# Reading a nanobody interface with NrdH-redoxin

The target was NrdH-redoxin from *Methanospirillum*.

Target sequence: MKDGAGFIVYTLEFCPRCEILKEYLESQGIRFSIADMSSAASLTELRVNGVFVQEAPVLQMGKKFLTSKELFGGSDTVNESAIAALQ

Starting nanobody: EVQLVESGGGLVQAGGSLRLFCAASGFTSDNSSDAWLRQAPGKRREWVADIDYRGRPKYADSVKDRFTISRDNAKNTVSLQMNSLKPEDTAIYFCARIVIKPKEDSGNSMIFDFYWGQGTQVTVSS

Folding the sequences together gives this model.
């Protein structure tokens, strides 16, 4: 997995939406790193940045965050416009 | 109904050791990770260590090689062995548990609940 790319995907194991997001980013050639949401370190980082969610995934670029609701809404298709706006 | 209760805190001289314990009750899920957080006076709560559901520990750089997190699944307890204590380790220490489960209305999402206890005071004198 590529590191140092600036995108951080906060994920959990056995999370289909997390896999859909990662697959989408890979299909677009977008590099990203992984933060494990089962780790208190990751949850503390999200809280420090004002992100108070209980659902995976979360996508971060710099100081900008997209929650699972913003990434997917009511579907299993990623919100491509929202992700493009982070770039 | 769910509860985390920390114990083992106290006053210790620099260079000393303490072992903290966390008793968990009321939890029904096996898909959880456990952690220790701490909060020094006037500072924000910070992560110290965690142990994931597979038993893999991680540590903050400031405590690496001095602290050891462990879990006893039979007793439903988590502990933190703290060696070579420094005055900078003075804080209220909180046990935390992250419970991971699928979202009820969606088979495609995972959610988590984050619990912590009331804390136990550790004071390290110089």
């Amino acid at each position: 997995m590529k590191d140092g790319a600036g995108f951080i995907v906060y994920t959990l194991e056995f999370c289909p939406r997390c896999e859909i997001l990662k697959e989408y980013l890979e299909s677009q050639g977008i590099r990203f790193s992984i933060a494990d949401m089962s780790s208190a370190a990751s949850l503390t980082e999200l809280r420090v940045n004002g992100v108070f969610v209980q659902e995976a995934p979360v996508l971060q670029m710099g100081k900008k965050f997209l929650t699972s609701k913003e990434l997917f809404g009511g579907s299993d298709t990623v919100n491509e416009s929202a992700i493009a706006a982070l770039q | 109904e769910v509860q985390l209760v920390e114990s083992g805190g106290g006053l210790v001289q620099a260079g000393g050791s303490l072992r903290l314990f966390c008793a968990a009750s009321g939890f029904t899920s096996d898909n959880s990770s456990d952690a220790w957080l701490r909060q020094a006076p006037g500072k924000r709560r910070e992560w110290v260590a965690d142990i994931d559901y597979r038993g893999r520990p991680k540590y903050a750089d400031s405590v690496k090689d001095r602290f050891t997190i462990s879990r006893d699944n039979a007793k439903n307890t988590v502990s933190l062995q703290m060696n070579s204590l420094k005055p900078e380790d003075t804080a209220i220490y909180f046990c935390a548990r992250i419970v991971i489960k699928p979202k009820e209305d969606s088979g495609n999402s995972m959610i988590f609940d984050f619990y912590w206890g009331q804390g136990t005071q550790v004071t390290v004198s110089s």

All structures and outcomes here came from computation rather than experiment.

## CDR3 beside the target's Leu12 to Cys15

The first mutant carried glycine in place of the binder's Met110 (numbered sequentially, not by an antibody scheme). This CDR3 methionine rested against target Leu12, Phe14 and Cys15, and shared a backbone hydrogen bond with target Ala56. The replacement left the nanobody about as good a binder in prediction, so the starting design remained the current lead.

Glycine kept the backbone bond, and binder Phe112 now reached target Leu12, although binder Lys103 lost its salt bridge to target Glu55. The main chain seemed to matter more here than the side chain.

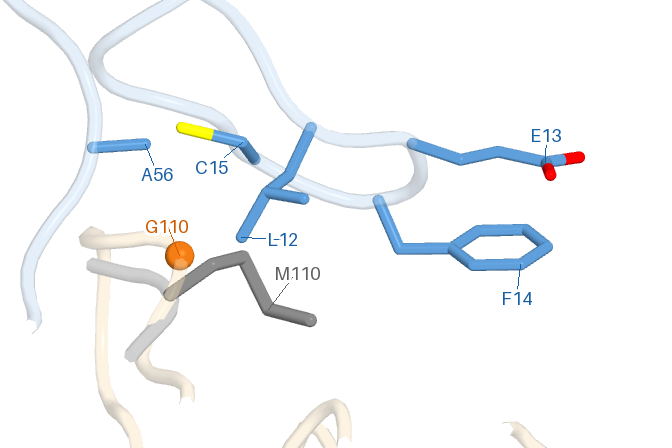
Glycine in place of binder Met110, with the old side chain gray, the new residue orange, and target Leu12 to Cys15 and Ala56 blue. Dashes in these pictures mark polar contacts in a single prediction; the text counts only contacts that most of the models share.

## CDR2 and the target's Ser39

Next came tyrosine in place of binder Lys58, which hydrogen-bonded to target Ser39. With tyrosine there, predicted binding was far weaker than for the current lead. The mutant could not be placed reliably on the target, so no contacts could show whether the lost charge or the bulky ring was responsible.

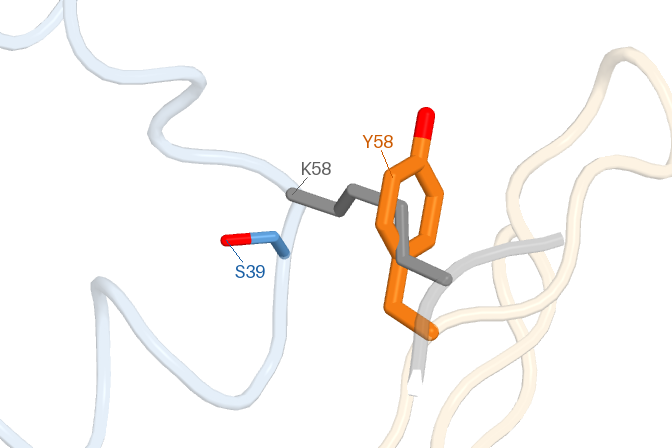
Tyrosine in place of binder Lys58, with target Ser39.

Threonine was tried in place of binder Asp50, which lay against target Ser39 and hydrogen-bonded to it and to the backbone of target Ala40. Predicted affinity worsened sharply. Again no trustworthy arrangement emerged, leaving the loss of the carboxylate's hydrogen bonds as only a possible cause.

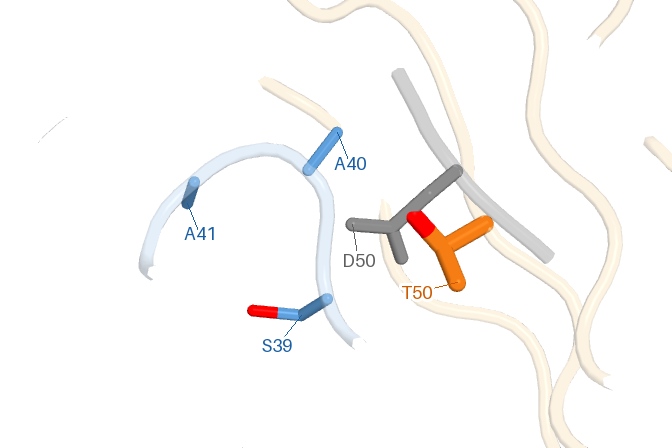
Threonine in place of binder Asp50, with target Ser39, Ala40 and Ala41.

## CDR3 along the target's Glu55 and Arg17

Arginine went in place of binder Ile111, which leaned on target Gln54 and Glu55. This greatly strengthened predicted binding, and the mutant became the current lead.

Arg111 formed a salt bridge with target Glu55, suggesting that this acidic spot suited a positive partner better than a hydrocarbon. Elsewhere, binder Arg44 paired with target Glu45, and binder Phe114 and Trp116 engaged target Arg47. Binder Asp50 and Tyr53 gave up hydrogen bonds to target Ser39 and Glu13, respectively.

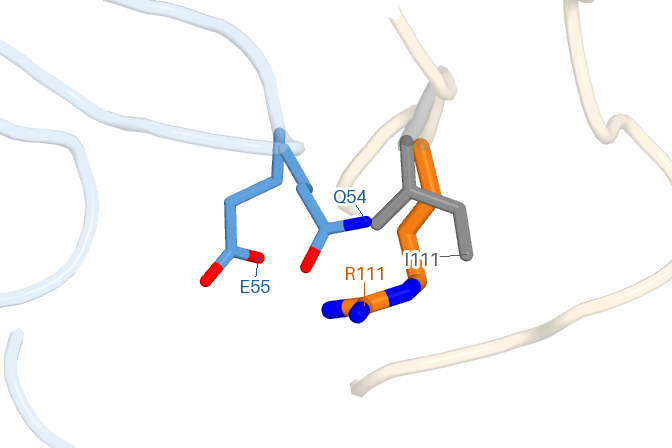
Arginine in place of binder Ile111, with target Gln54 and Glu55.

The next mutant had isoleucine in place of binder Asn108. On the target, the asparagine touched Pro16 and Asp76, hydrogen-bonded to Asp76, and bonded backbone to backbone with Arg17. The replacement left a much weaker predicted binder.

Isoleucine kept the backbone bond and lay against target Arg17 and Asp76, but the hydrogen bond to Asp76 vanished, as did binder Arg111's salt bridge. A nonpolar group beside a carboxylate was probably a poor substitute for an amide.

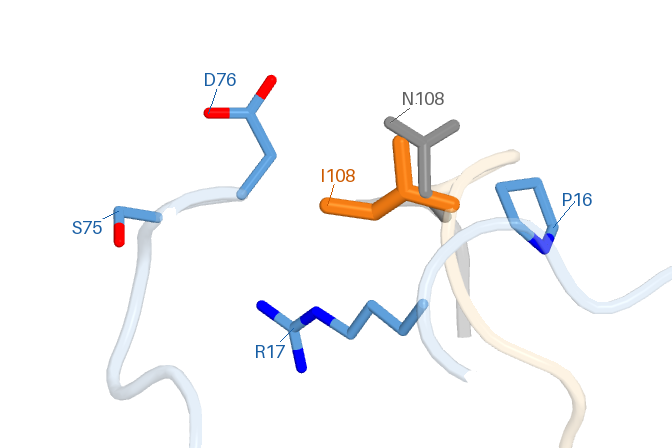
Isoleucine in place of binder Asn108, with target Pro16, Arg17 and Asp76.

Threonine was then put in place of binder Ser109, which hydrogen-bonded to target Arg17 and Glu55 and nestled against the latter. With threonine there, modelled binding was stronger, and this mutant, retaining Arg111, became the current lead.

Thr109 stayed against target Glu55 but exchanged serine's hydrogen bonds for one to the backbone of target Ala56. Its added methyl group may have helped orient the hydroxyl toward that partner.

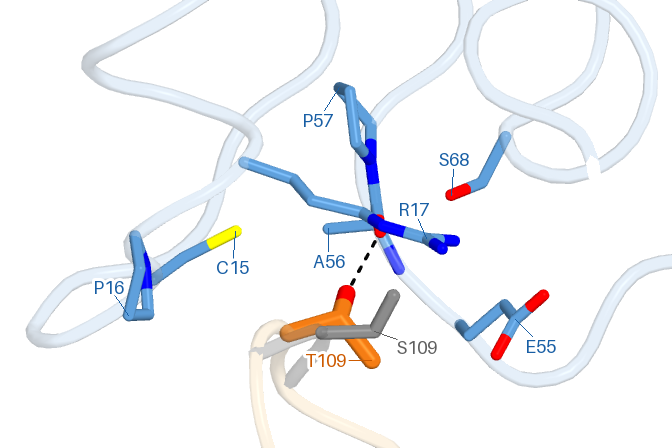
Threonine in place of binder Ser109, with target Arg17, Glu55 and Ala56.

Glycine in place of binder Met110 came up again in this new background, where methionine still covered target Leu12, Phe14 and Cys15. Predicted affinity was roughly maintained, and the current lead kept methionine. The backbone bond to target Ala56 survived while some nearby packing disappeared, again suggesting that a side chain can look well engaged yet contribute little overall.

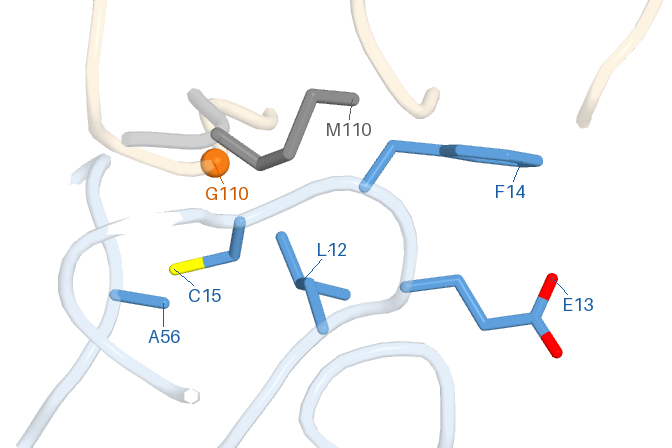
Glycine in place of binder Met110, with target Leu12, Phe14, Cys15 and Ala56.

## Facing the target's helix at Ala40

Leucine went in place of Ala35, a binder CDR1 residue that only grazed target Ala40. This greatly weakened predicted binding.

Leucine pressed on target Ala40 and the nanobody shifted. Binder Leu37 and Trp47 met target Thr44, while binder Ile100 left target Leu12 and Ser38. The larger side chain probably acted as a wedge, creating new contacts at the expense of the overall fit.

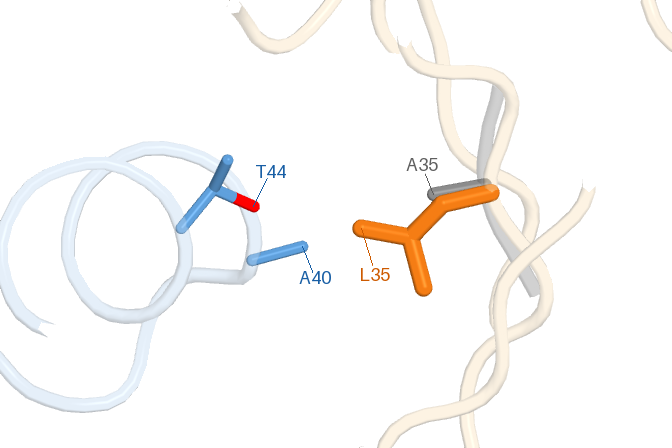
Leucine in place of binder Ala35, with target Ala40 and Thr44 and the old binder laid onto the new pose.

Tyrosine was tried in place of binder Ile98, a CDR3 residue seated against target Ser39, Ala40 and Leu43. It left the nanobody a far weaker binder in the model.

Tyrosine touched target Ala40 and Leu43 and hydrogen-bonded to target Thr44, but the binder moved, and its Asn108 lost hydrogen bonds to target Arg17 and Asp76. The ring was likely too bulky to fit without disturbing the rest of the loop.

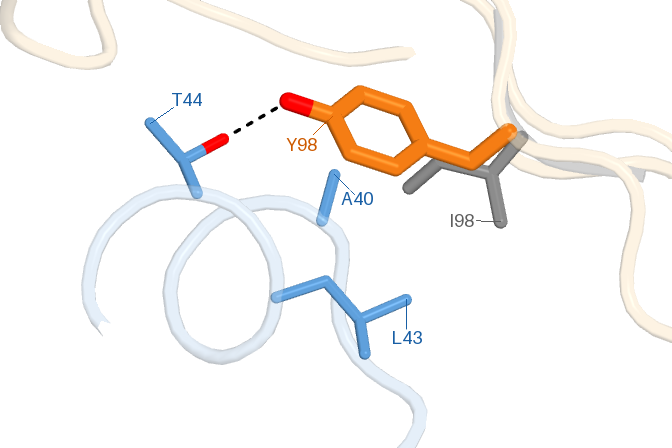
Tyrosine in place of binder Ile98, with target Ala40, Leu43 and Thr44 and the old binder laid onto the new pose.

## The target's loops at Ser38 and Phe14

The next replacement was asparagine in place of binder Ser33, which by now made only faint contact with target Ser38. With asparagine there, computed binding was about the same, and the current lead stood. Asn33 hydrogen-bonded to the backbone of target Ser38, but that bond may merely have repaid the cost of displacing water.

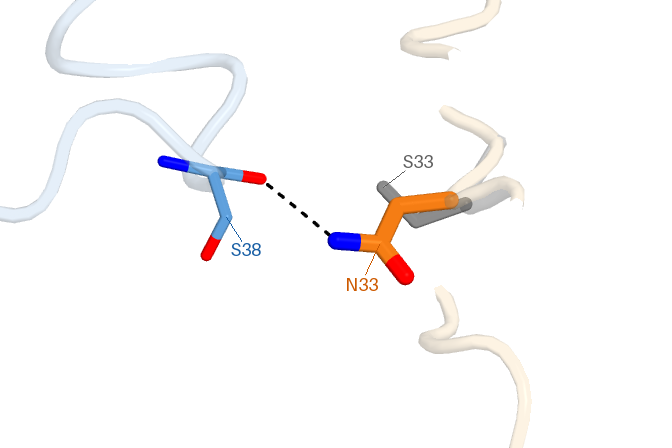
Asparagine in place of binder Ser33, with target Ser38.

Methionine followed in place of binder Lys103, which just brushed target Phe14. Predicted affinity held about steady, and lysine stayed. Methionine settled against the aromatic ring, a chemically reasonable pairing that was perhaps too peripheral to matter.

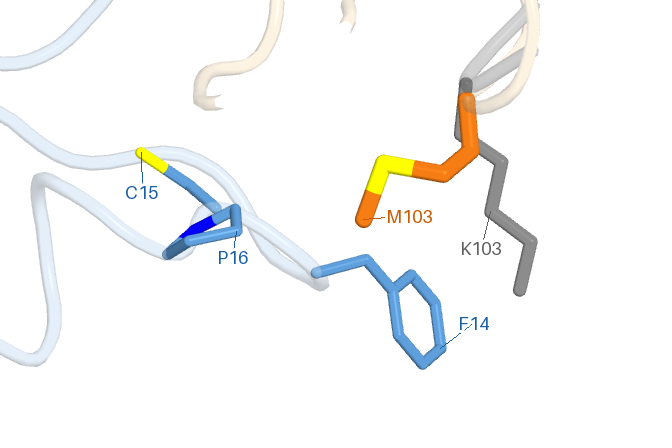
Methionine in place of binder Lys103, with target Phe14, Cys15 and Pro16.

## The target's loops at Glu55 and Ser38

Leucine went in place of binder Thr109, which touched target Glu55 and hydrogen-bonded to the backbone of target Ala56. This weakened predicted binding severely.

Leucine lost those contacts and met target Pro16 instead, while binder Asn108 lost its hydrogen bonds to target Arg17 and Asp76. A longer side chain without a hydroxyl apparently could not occupy threonine's site and dislodged its neighbour.

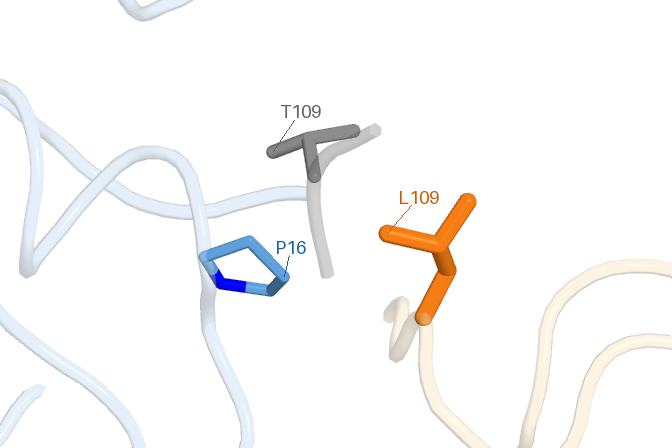
Leucine in place of binder Thr109, with target Pro16 and the old binder laid onto the new pose.

Glycine was tried in place of binder Ser33, still only skimming target Ser38. It left a roughly equal predicted binder and was not carried forward. Glycine made no lasting target contact. Together with the asparagine mutant, this suggested that little depended on position 33.

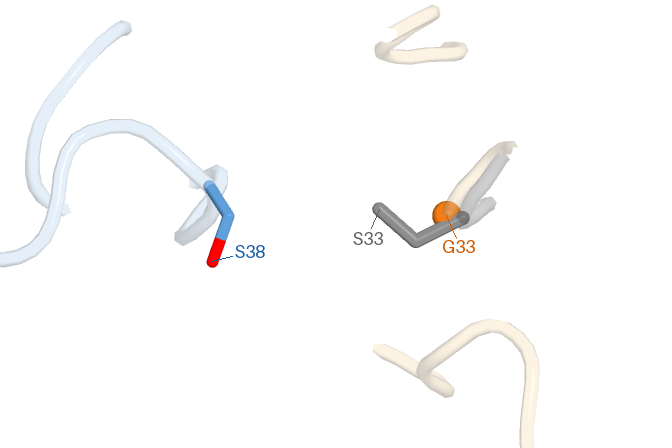
Glycine in place of binder Ser33, with target Ser38.

Next was leucine in place of binder Arg111, the salt-bridge partner of target Glu55. With leucine there, predicted binding was far weaker than for the current lead.

Leucine lay against target Gln54 and Glu55, as the original isoleucine had, and binder Asn108 lost its hydrogen bonds. Both hydrocarbon side chains had fared much worse than arginine, supporting the inference that charge pairing mattered here.

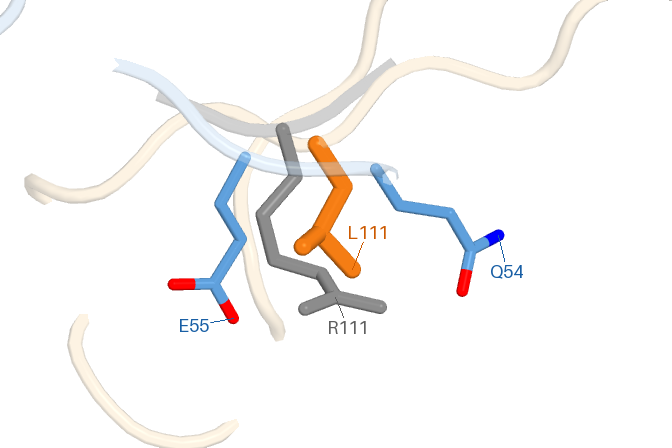
Leucine in place of binder Arg111, with target Gln54 and Glu55.

## CDR3 around the target's Leu43

Methionine was put in place of binder Ile98, which contacted target Ser39, Ala40 and Leu43. Computed affinity worsened.

Methionine reached target Ser38 and Leu43, and binder Ile100 lost its hold on target Leu12 and Ser38. Compact, branched isoleucine seemed to fit this site better than either a flexible chain or a large ring.

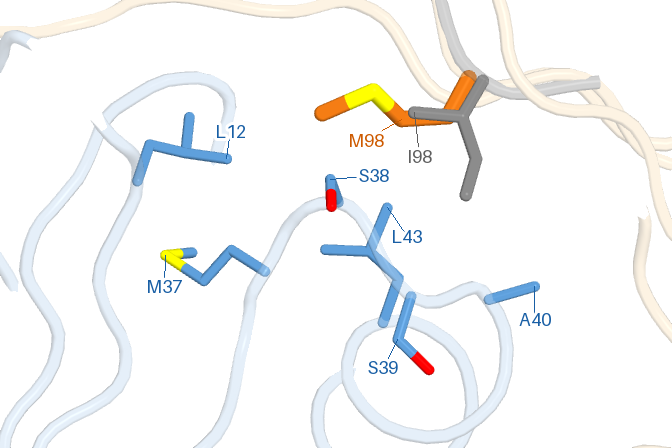
Methionine in place of binder Ile98, with target Ser38, Ser39, Ala40 and Leu43.

Isoleucine went in place of binder Phe114, which spanned target Leu43, Thr44 and Arg47 and hydrogen-bonded through its backbone to that arginine. The replacement weakened predicted binding.

Isoleucine reached only target Leu43. Binder Trp116 parted from target Arg47, and binder Arg44 lost its salt bridge, although CDR2 regained some hydrogen bonds. The broad ring probably covered the helix in a way the smaller side chain could not.

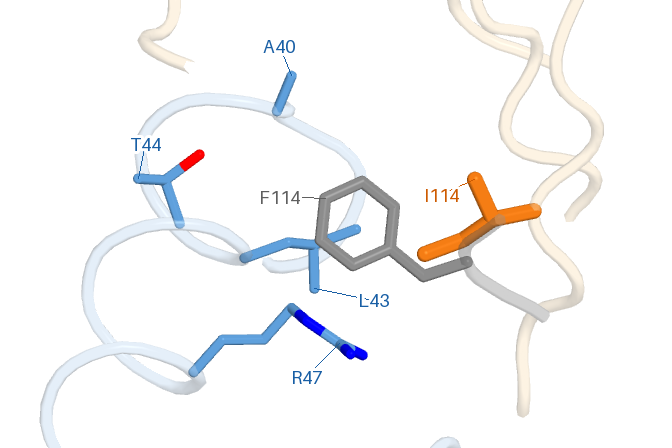
Isoleucine in place of binder Phe114, with target Leu43, Thr44 and Arg47.

## CDR3 at the target's Ala56

Valine was tried in place of binder Thr109, which sat against target Glu55 and bonded to the backbone of target Ala56. It left the nanobody a weaker predicted binder.

Valine touched target Arg17 and Glu55 without that hydrogen bond. Among other rearrangements, binder Arg44 and Arg111 lost their salt bridges while binder Lys103 gained one. Because valine resembles threonine with a methyl where the hydroxyl would be, the comparison pointed to the hydroxyl as the useful feature.

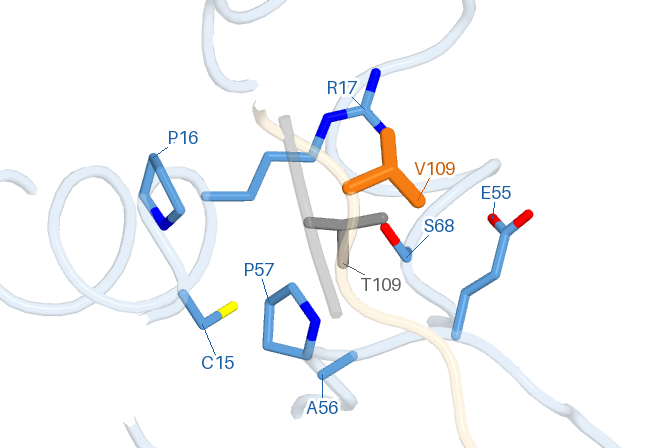
Valine in place of binder Thr109, with target Arg17, Glu55 and Ala56.

## The whole interface

The best design carried arginine in place of Ile111 and threonine in place of Ser109. It was predicted to bind far better than the starting nanobody, with moderate confidence in its modelled interface.

Final nanobody: EVQLVESGGGLVQAGGSLRLFCAASGFTSDNSSDAWLRQAPGKRREWVADIDYRGRPKYADSVKDRFTISRDNAKNTVSLQMNSLKPEDTAIYFCARIVIKPKEDSGNTMRFDFYWGQGTQVTVSS

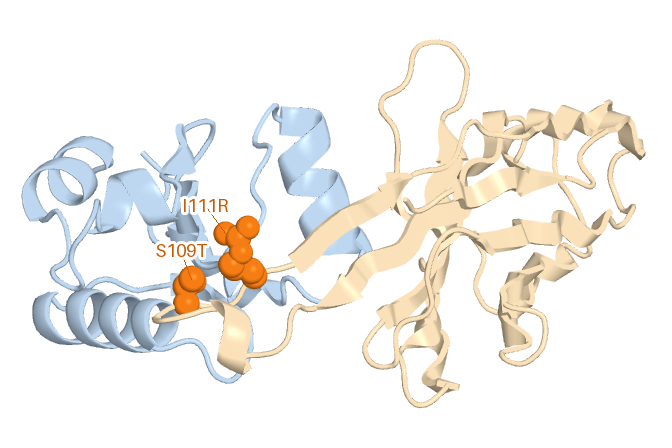
The final complex, with the target pale blue, the binder pale orange, and binder Thr109 and Arg111 as orange spheres.

The predictions favored an interface carried mainly by CDR3. Its polar stretch did best with Asn108 bonding to target Asp76, a small branched residue with a hydroxyl at 109 for target Ala56, and a positive side chain at 111 for target Glu55. Against the target's helix, the preferences were a small residue at binder position 35, a compact branched hydrocarbon at 98 and an aromatic ring at 114. Binder Phe112 also made broad contact but was never varied.

Binder positions 33, 103 and 110 tolerated the replacements tried. The predictions argued against nonpolar residues at 108, 109 and 111, extra bulk at 35 and 98, and a smaller side chain at 114. They also favored keeping binder Asp50 and Lys58, for reasons the final contacts did not explain.